# Antibody Fv variants against a polyketide cyclase / dehydrase and lipid transport protein

The target was a polyketide cyclase / dehydrase and lipid transport protein from the Terrabacteria group.

Target sequence: MYEFGESTVIRADLSAVWDTVTDVSAWPAWDPHEQQARLDGPFATGTTGWSKPRGGPATTWRLTEVVPRRRWASECDLPGGTLSGVTAYEPLDDRRIRCTKTIRVTGPLTPLFRFYFARRIRRDMLKTWAALETRSA

Starting Fv, with VH and VL each numbered sequentially: VH: EVQLVESGAEVKKPGSSVKVSCKASGYIFLNYALHWVRQAPGQGLEWMGGIFPILGLAYYAQKFQGRVTITADESTSTAYMELSSLRSEDTAVYYCARYGLSDEEVEEVWGQGTTVTVSS VL: QSALTQPASVSGSLGQSVTISCTGTSSDLGDDSFVSWYQQHPGKAPNLMIYETTRASGVSNRFSGSKSGNTASLTISGLQAEDEADYYCSSEVSFDNVVFGGGTKLTVL

The predicted pose of the binder on its target:
């Protein structure tokens, strides 16, 4: 099992951030790392989503936890394992939010994430949050 | 001890193909990508492509697309690079390198290089 | 020819410092790329010195790397005779797109 993530502070309204991230079909319009995305139902635990990131394979995933304006989690299958992520939003004051995303990898592809994909995924998280800040201002 | 041992020097005629091997030891072969880099005499380094052995996924520099094939055999811990339609400008030293960098491990291992000479 | 531009040569005296630059377009060297620096002595395979700003295992703290905008820099302080070599930058733009600079010959005077 391998765990990695990033954290940063953005200046945005928390409700605007939540509305932006839960509108999955609109992710390609602002997130530089998403080409296509859709959600097959409400943004709630158990709903299945699908996305095609730039430079990666299309992936089916499922929401595993949704706490409005605080946190959401998802999971997808890997060959012989899982890839899961938890995104959390902590309001620091009226204008600032600490964003944190933690990813866990299990199974035989863990070394690929440790030695190749984690460093790029962490940098991508920072860029996604910069774009989220702009979109939600 | 991590080692990459490449096959011996080759002399080839224009229009033929060459296949260079890179035998890995001292680490789990499936855990790391392996890249191929060449260097013509008196010239700089040129990335050719690589492979993720666990996925069987090879990838290539655009310049070599269609002429290079990179494969891996996990049972022998050996990667291969085959370059076809050889020309004199393909005369170079061909290196394999274990590629994989993280905050925890900043280290690369390179093979000794394989000299390929293309002459008529 | 090279996607990344390096000076063809640089020189410095023993004990001094030199900086070798590496510049690309924003698509070849920028926020989304990972830059490495290699030292190569004649007849030898390249040796990784710096990954982004982190020194490879066993590399002297006289070597340091930085990146700003579309330019990466390798700085070597306290020049020693054994530092005389060729130096290459590389940029991993994506897992399937790696480019090298043309190389810089460092002469220690």
């Amino acid at each position: 099992m391998y765990e990695f993530g990033e954290s940063t502070v953005i200046r945005a309204d928390l409700s605007a951030v939540w509305d932006t991230v839960t509108d999955v079909s609109a992710w390609p319009a602002w997130d530089p790392h998403e080409q296509q995305a859709r959600l097959d139902g409400p943004f709630a635990t158990g709903t299945t989503g699908w996305s095609k990131p730039r430079g990666g394979p299309a992936t089916t995933w499922r929401l595993t936890e949704v706490v409005p304006r605080r946190r959401w989690a998802s999971e997808c299958d890997l060959p012989g394992g899982t890839l899961s992520g938890v995104t959390a939003y902590e309001p620091l004051d009226d204008r600032r939010i600490r964003c944190t995303k933690t990813i866990r990898v299990t199974g035989p592809l863990t070394p690929l994430f440790r030695f190749y994909f984690a460093r790029r995924i962490r940098r991508d998280m920072l860029k996604t949050w910069a774009a989220l800040e702009t979109r939600s201002a | 001890e991590v080692q990459l041992v490449e096959s011996g020097a080759e002399v080839k005629k224009p229009g033929s193909s060459v296949k260079v091997s890179c035998k890995a030891s001292g680490y789990i072969f499936l855990n790391y990508a392996l890249h191929w880099v060449r260097q013509a005499p008196g010239q700089g380094l040129e990335w050719m492509g690589g492979i993720f052995p666990i996925l069987g996924l090879a990838y290539y520099a655009q310049k070599f697309q269609g002429r290079v094939t990179i494969t891996a055999d996990e049972s022998t811990s050996t990667a291969y690079m085959e370059l076809s339609s050889l020309r004199s400008e393909d005369t170079a030293v061909y290196y394999c390198a274990r590629y994989g960098l993280s905050d925890e491990e900043v280290e690369e291992v390179w093979g000794q290089g394989t000299t390929v000479t293309v002459s008529s | 020819q090279s996607a990344l531009t390096q000076p063809a040569s640089v020189s410095g005296s023993l004990g001094q410092s030199v900086t070798i630059s590496c510049t690309g377009t924003s698509s070849d060297l920028g926020d989304d790329s990972f830059v490495s620096w290699y030292q190569q002595h004649p007849g030898k395979a390249p040796n990784l010195m710096i990954y982004e700003t982190t020194r490879a295992s066993g590399v002297s703290n006289r070597f340091s790397g930085s990146k700003s905008g579309n330019t990466a820099s390798l700085t070597i302080s306290g020049l020693q005779a054994e530092d005389e070599a060729d130096y290459y930058c590389s940029s991993e733009v994506s897992f399937d797109n790696v480019v090298f600079g043309g190389g810089t010959k460092l002469t220690v005077l």

All structures and outcomes were computed rather than measured, with each effect judged by comparing predicted interfaces.

## VH Tyr103 with VL Trp52

With tyrosine in place of VH Asp103 and tryptophan in place of VL Glu52, predicted binding trailed far behind that of the starting design, which remained the template. The original acids had formed salt bridges with target Arg122 and Arg123, respectively. The variant could not be placed reliably on the target, so the loss of those charge pairs was only a plausible explanation.

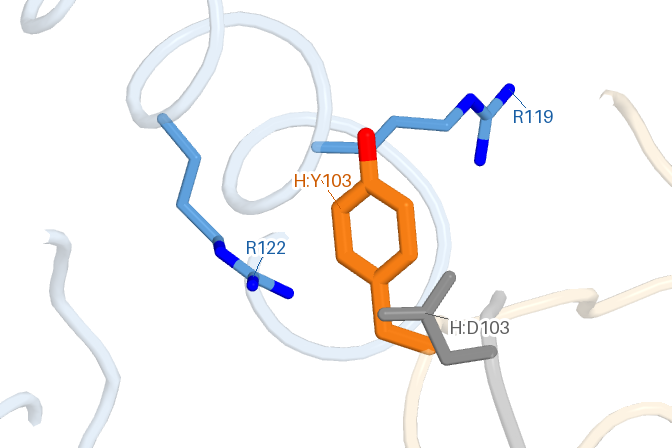
Tyrosine (orange) in place of VH Asp103 (gray), with target Arg119 and Arg122 in blue. In every panel, a dashed line is a polar contact in that particular model; the text counts only contacts that most of the models share.

## VH Glu103 with VL Tyr34

With glutamate in place of VH Asp103 and tyrosine in place of VL Phe34, modelled affinity hardly moved, and the template was kept. The longer acid still paired with target Arg122, and the tyrosine lay against target Arg120 and Arg123, though no longer Arg119. Target Tyr116 traded hydrogen bonds with VH for one with VL Glu92. Preserving the charge and the ring was apparently sufficient.

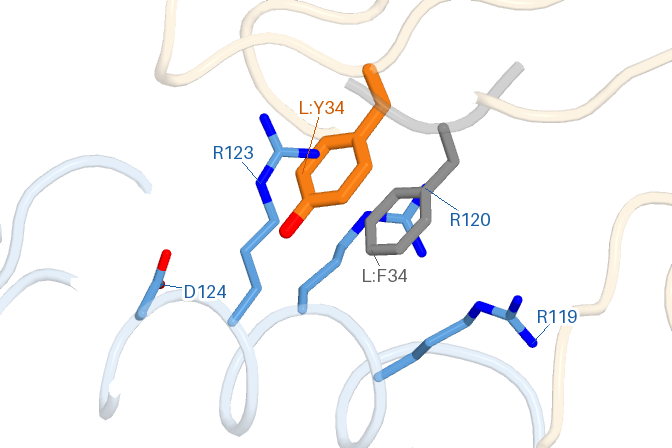
Tyrosine in place of VL Phe34, with target Arg119, Arg120, Arg123 and Asp124.

## VH Pro33 with VH Glu99

Proline in place of VH Ala33 and glutamate in place of VH Tyr99 made a better predicted binder, which became the template. Both old residues had packed against target Tyr116 and hydrogen-bonded to it through their backbones. The proline instead rested on target Phe115, while the glutamate formed a salt bridge with target Arg119. Another acid plausibly suited this arginine-rich helix, although neither substitution was tested alone.

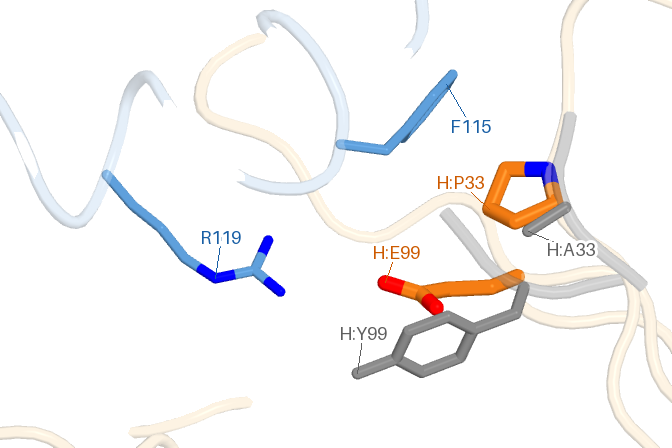
Glutamate in place of VH Tyr99 and proline in place of VH Ala33, with target Phe115 and Arg119 and the old binder superposed on the new pose.

## VH Gly102 with VL Gly32

The computed verdict on glycine in place of both VH Ser102 and VL Asp32 was reduced binding. The serine had leaned on target Arg114 and Phe115, whereas its replacement offered a backbone hydrogen bond to target Arg119. VL Gly32 gave up a salt bridge to target Lys127 and only grazed the surface. The pose shifted, and both the missing side chains and looser loops may have contributed.

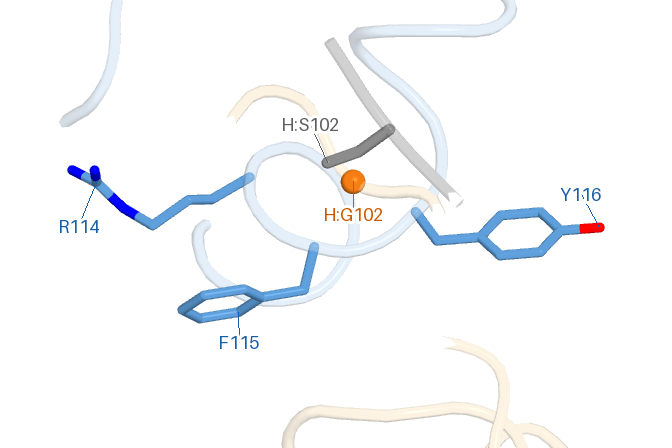
Glycine in place of VH Ser102, with target Arg114, Phe115 and Tyr116 and the old binder superposed on the new pose.

## VH Tyr102 with VL Glu34

Predicted binding with tyrosine in place of VH Ser102 and glutamate in place of VL Phe34 fell far short of the template's. The serine had sat against target Arg114 and Phe115, and the phenylalanine across target Arg119, Arg120 and Arg123. No dependable pose emerged, leaving crowding at the first site and lost packing at the second as conjectures.

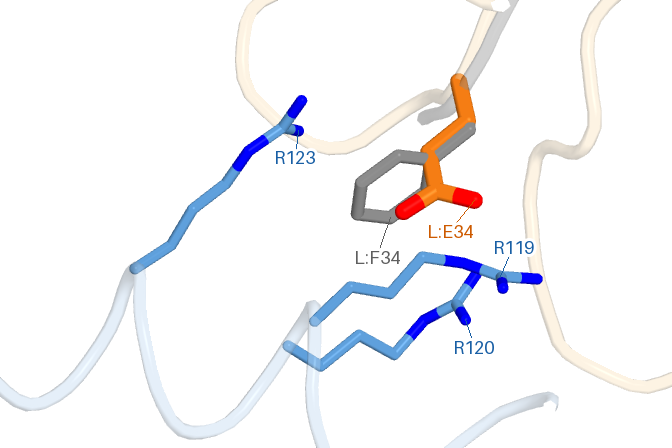
Glutamate in place of VL Phe34, with target Arg119, Arg120 and Arg123 and the variant superposed on the template's pose.

## VH Arg101

With arginine in place of VH Leu101, expected affinity stayed about level, so leucine was retained. The backbone hydrogen bond to target Arg119 survived, and another formed with the backbone of target Phe115. Reliance on main-chain atoms may explain why a positive side chain was tolerated beside a basic helix.

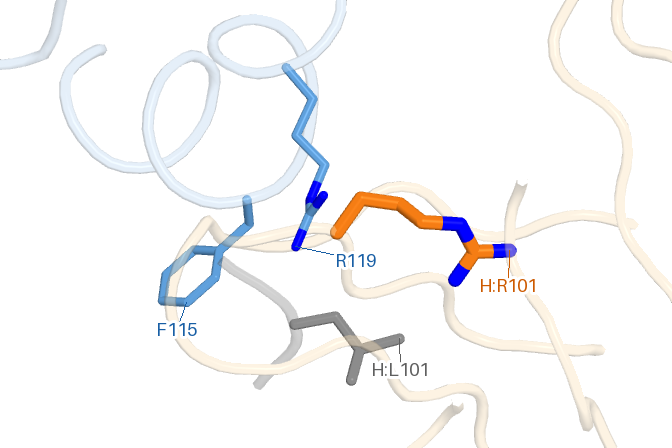
Arginine in place of VH Leu101, with target Phe115 and Arg119.

## VH Ile52 with VL Asp33

Isoleucine in place of VH Phe52 and aspartate in place of VL Ser33 gave a much poorer predicted binder. The isoleucine still touched target Leu112, but the aspartate lost the serine's backbone hydrogen bond to target Arg123 and scarcely reached that residue or Lys127. The pose also moved. The added acid found no salt bridge, though losing the aromatic ring could have mattered as much.

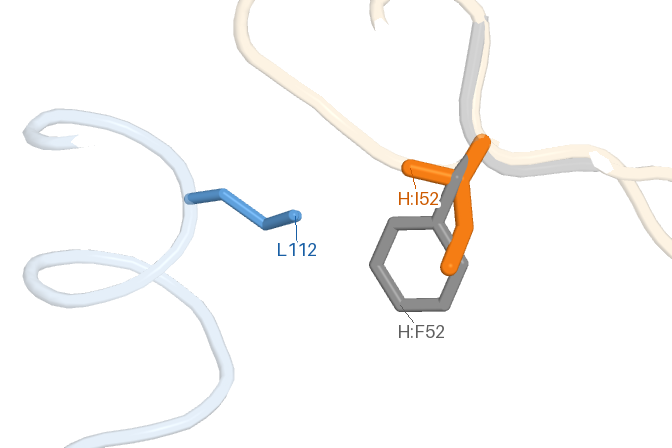
Isoleucine in place of VH Phe52, with target Leu112 and the old binder superposed on the new pose.

## VL Val92

For valine in place of VL Glu92, the prediction was sharply reduced binding. The glutamate had formed salt bridges with target Arg119 and Arg120, which valine merely brushed, and VH Leu101 lost its backbone hydrogen bond to target Arg119. As a lone substitution, this argued strongly that the arginines needed a negative partner here.

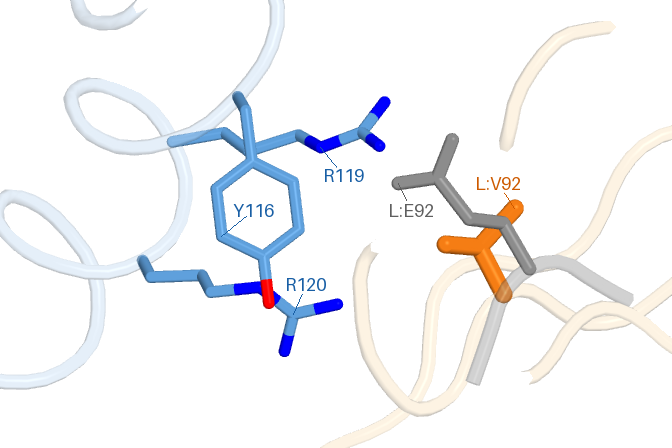
Valine in place of VL Glu92, with target Tyr116, Arg119 and Arg120.

## VH Trp100

Modelled binding with tryptophan in place of VH Gly100 lagged far behind the template's. Glycine had hardly met target Phe115, and the indole packed against it, but neighbouring contacts rearranged and VH Glu99 lost its salt bridge to target Arg119. That bridge had also vanished harmlessly in the VH Arg101 variant, so excess bulk within the loop seemed the likelier cause.

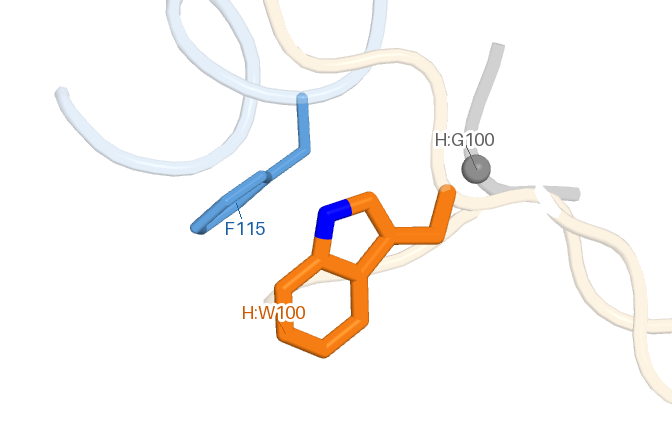
Tryptophan in place of VH Gly100, with target Phe115 and the old binder superposed on the new pose.

## VH Glu103 with VL Tyr97

With glutamate in place of VH Asp103 and tyrosine in place of VL Asn97, computed affinity moved downward. The aspartate had touched target Arg122 and hydrogen-bonded to target Tyr2. Glutamate made a salt bridge to that arginine, while VH Glu104 took over the hydrogen bond. Neither residue at VL 97 engaged the target steadily, and the contacts did not explain the decline.

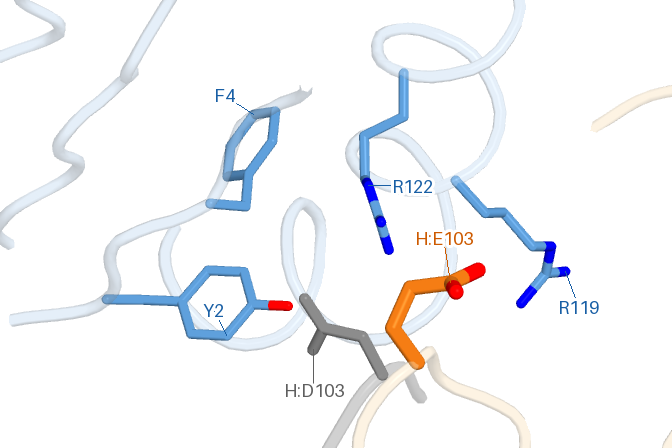
Glutamate in place of VH Asp103, with target Tyr2, Phe4, Arg119 and Arg122.

## VH Trp54 with VL Gln34

Tryptophan in place of VH Ile54 and glutamine in place of VL Phe34 were predicted to make a far weaker binder. The tryptophan kept contact with target Pro108 and hydrogen-bonded to its backbone, but lost target Pro111. Glutamine only skimmed the arginine cluster that phenylalanine had covered, and polar contacts to target Arg119 disappeared. This fitted a need for a ring at VL 34, although that position never changed alone.

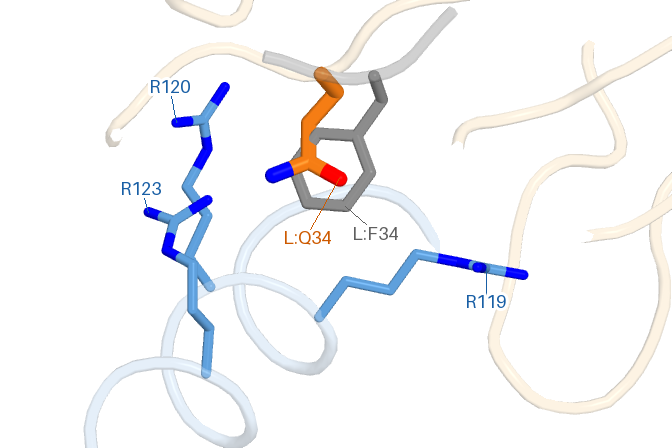
Glutamine in place of VL Phe34, with target Arg119, Arg120 and Arg123.

## VL Trp31

The modelled verdict on tryptophan in place of VL Asp31 was improved binding, and this variant became the template. The aspartate had supplied only a backbone hydrogen bond to target Arg123. Tryptophan packed against target Pro32 and Lys127 and made a backbone hydrogen bond to the lysine. The indole probably profited from the proline ring and the lysine's aliphatic stem. The pose shifted too, bringing VH Pro33 and VH Phe52 onto target Tyr116 and breaking the bridge from VH Glu99 to target Arg119.

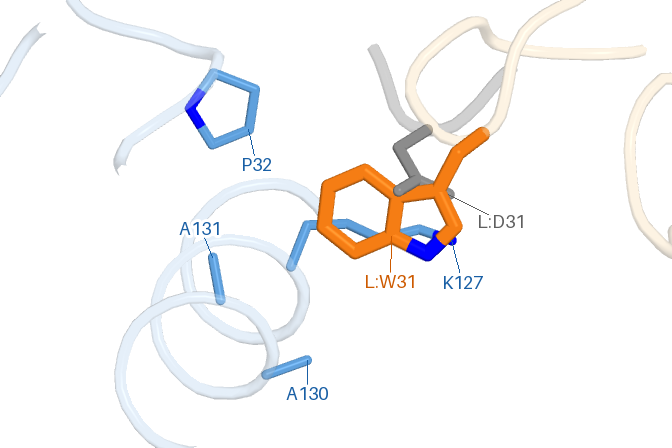
Tryptophan in place of VL Asp31, with target Pro32, Lys127, Ala130 and Ala131 and the old binder superposed on the new pose.

## VH Ile52 with VH Tyr101

Predicted binding with isoleucine in place of VH Phe52 and tyrosine in place of VH Leu101 trailed the new template's by a wide margin. The tyrosine preserved the main-chain bond to target Phe115 and added packing against target Arg119. Isoleucine held target Leu112 but lost Tyr116, while VH Ile54 and VH Leu55 came off that leucine. Both variants carrying VH Ile52 had fared badly, which implicated it without isolating it.

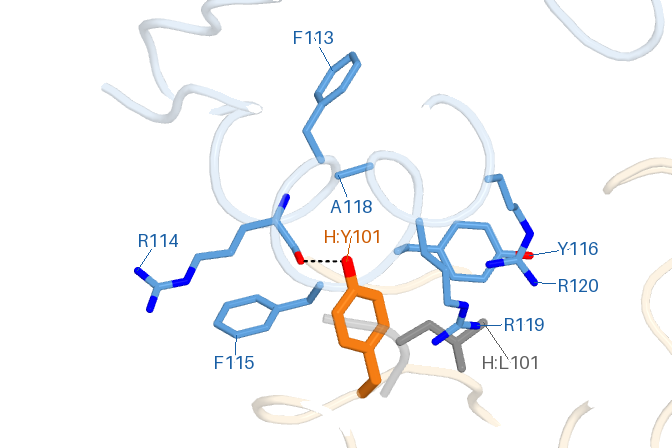
Tyrosine in place of VH Leu101, with target residues including Phe115, Tyr116, Arg119 and Arg120.

## VH Asn100 with VL Tyr32

With asparagine in place of VH Gly100 and tyrosine in place of VL Asp32, expected affinity rose, and both entered the template. Asparagine, like glycine, made little contact with target Phe115. The aspartate had paired with target Arg54 and Arg123 but sat near the like charge of target Asp124. Tyrosine packed against target Pro32, His33 and Arg54 and kept the backbone hydrogen bond to Arg123.

Meanwhile, VH Leu101 gained contacts with target Tyr116, Arg119 and Arg120. Broader packing, relief of repulsion or a better-seated VH loop could each have outweighed the lost salt bridges.

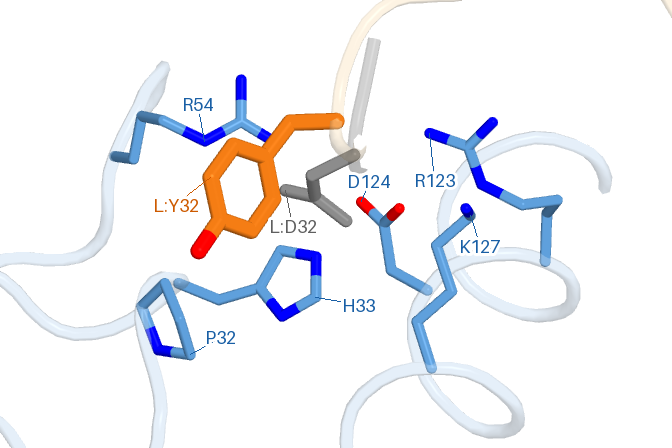
Tyrosine in place of VL Asp32, with target Pro32, His33, Arg54, Arg123, Asp124 and Lys127.

## VH Leu31 with VL Trp32

Leucine in place of VH Asn31 and tryptophan in place of VL Tyr32 yielded a poorer predicted binder. Leucine touched target Pro111 and Phe115, as asparagine had. Tryptophan retained the contacts with target Arg54 and Arg123 but lost Pro32 and His33, suggesting that the larger ring fitted that target loop less well.

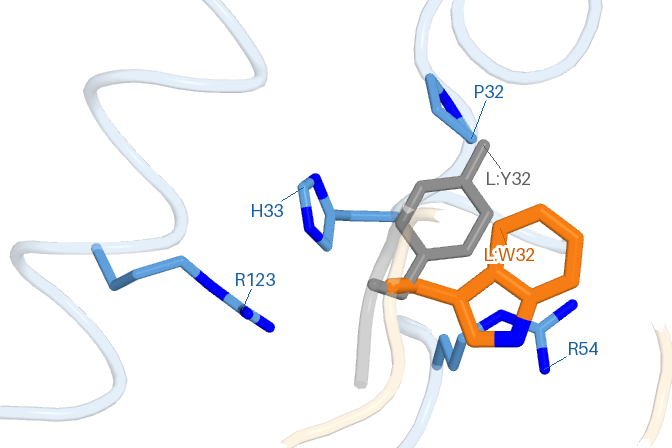
Tryptophan in place of VL Tyr32, with target Pro32, His33, Arg54 and Arg123.

## VH Val33 with VL Asp92

For valine in place of VH Pro33 and aspartate in place of VL Glu92, the computed result was essentially unchanged binding, and neither was adopted. Valine took over the packing against target Tyr116. The shorter acid lost its hydrogen bond to that tyrosine but kept the salt bridge to target Arg120, consistent with charge mattering more than length here.

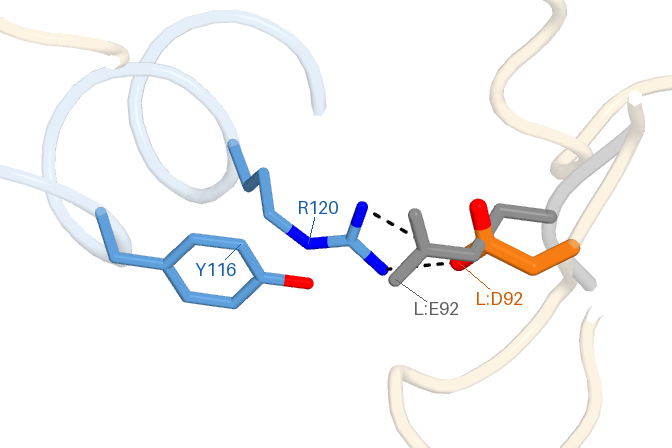
Aspartate in place of VL Glu92, with target Tyr116 and Arg120.

## VL Asp51 with VL Glu93

Modelled binding with aspartate in place of VL Tyr51 and glutamate in place of VL Val93 resembled that of the template, which was kept. The framework tyrosine had lain against target Arg119 and hydrogen-bonded to Arg120. Aspartate offered a salt bridge to the latter instead, perhaps an even trade. VL Val93 had lacked any stable target contact, and the glutamate barely reached target Arg54.

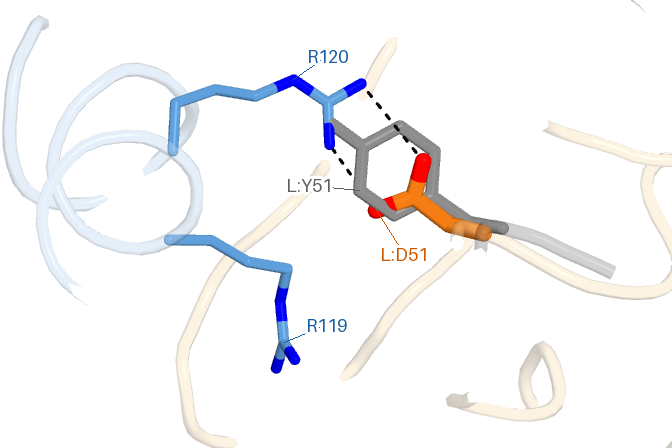
Aspartate in place of VL Tyr51, with target Arg119 and Arg120.

## VH Pro33, Glu99 and Asn100 with VL Trp31 and Tyr32

The best design carried these five substitutions. Its interface was confidently modelled, and its predicted binding was far better than that of the start.

Final sequence: VH: EVQLVESGAEVKKPGSSVKVSCKASGYIFLNYPLHWVRQAPGQGLEWMGGIFPILGLAYYAQKFQGRVTITADESTSTAYMELSSLRSEDTAVYYCARENLSDEEVEEVWGQGTTVTVSS VL: QSALTQPASVSGSLGQSVTISCTGTSSDLGWYSFVSWYQQHPGKAPNLMIYETTRASGVSNRFSGSKSGNTASLTISGLQAEDEADYYCSSEVSFDNVVFGGGTKLTVL

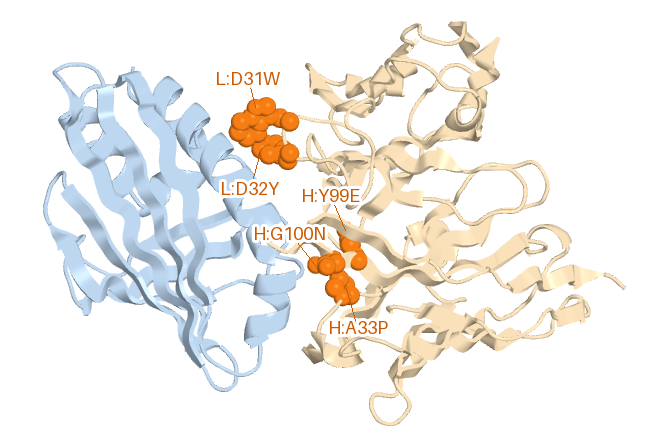
The whole final complex, with the target in pale blue, the binder in pale orange and the side chains that differ from the start as orange spheres.

## What the predictions favored

Along the target's basic helix, the predictions favored well-placed acids: VL 92 against Arg120, VH 103 against Arg122 and VL 52 against Arg123. The evidence was clearest at VL 92, where glutamate or aspartate served and valine did not. They also favored phenylalanine or tyrosine at VL 34, lying across target Arg120 and Arg123.

On the hydrophobic stretch from target Leu109 to Phe117, the preferred arrangement was an aromatic VH Phe52 beside aliphatic VH Ile54 and Leu55. VH Pro33 and Glu99 met target Tyr116, and the backbone of VH 101 held target Phe115 and Arg119. Around target Pro32 and His33, aromatic packing by VL Trp31 and Tyr32 was favored over the original aspartates, though only the tryptophan was tested alone.

The predictions argued against tryptophan at VH 100 and against removing the acid at VL 92. Less directly, paired substitutions disfavored isoleucine at VH 52, non-aromatic residues at VL 34, glycine or tryptophan at VL 32, and aromatics replacing the acids at VH 103 and VL 52. Despite the target's positive charge at this site, extra acids did not reliably improve predicted binding.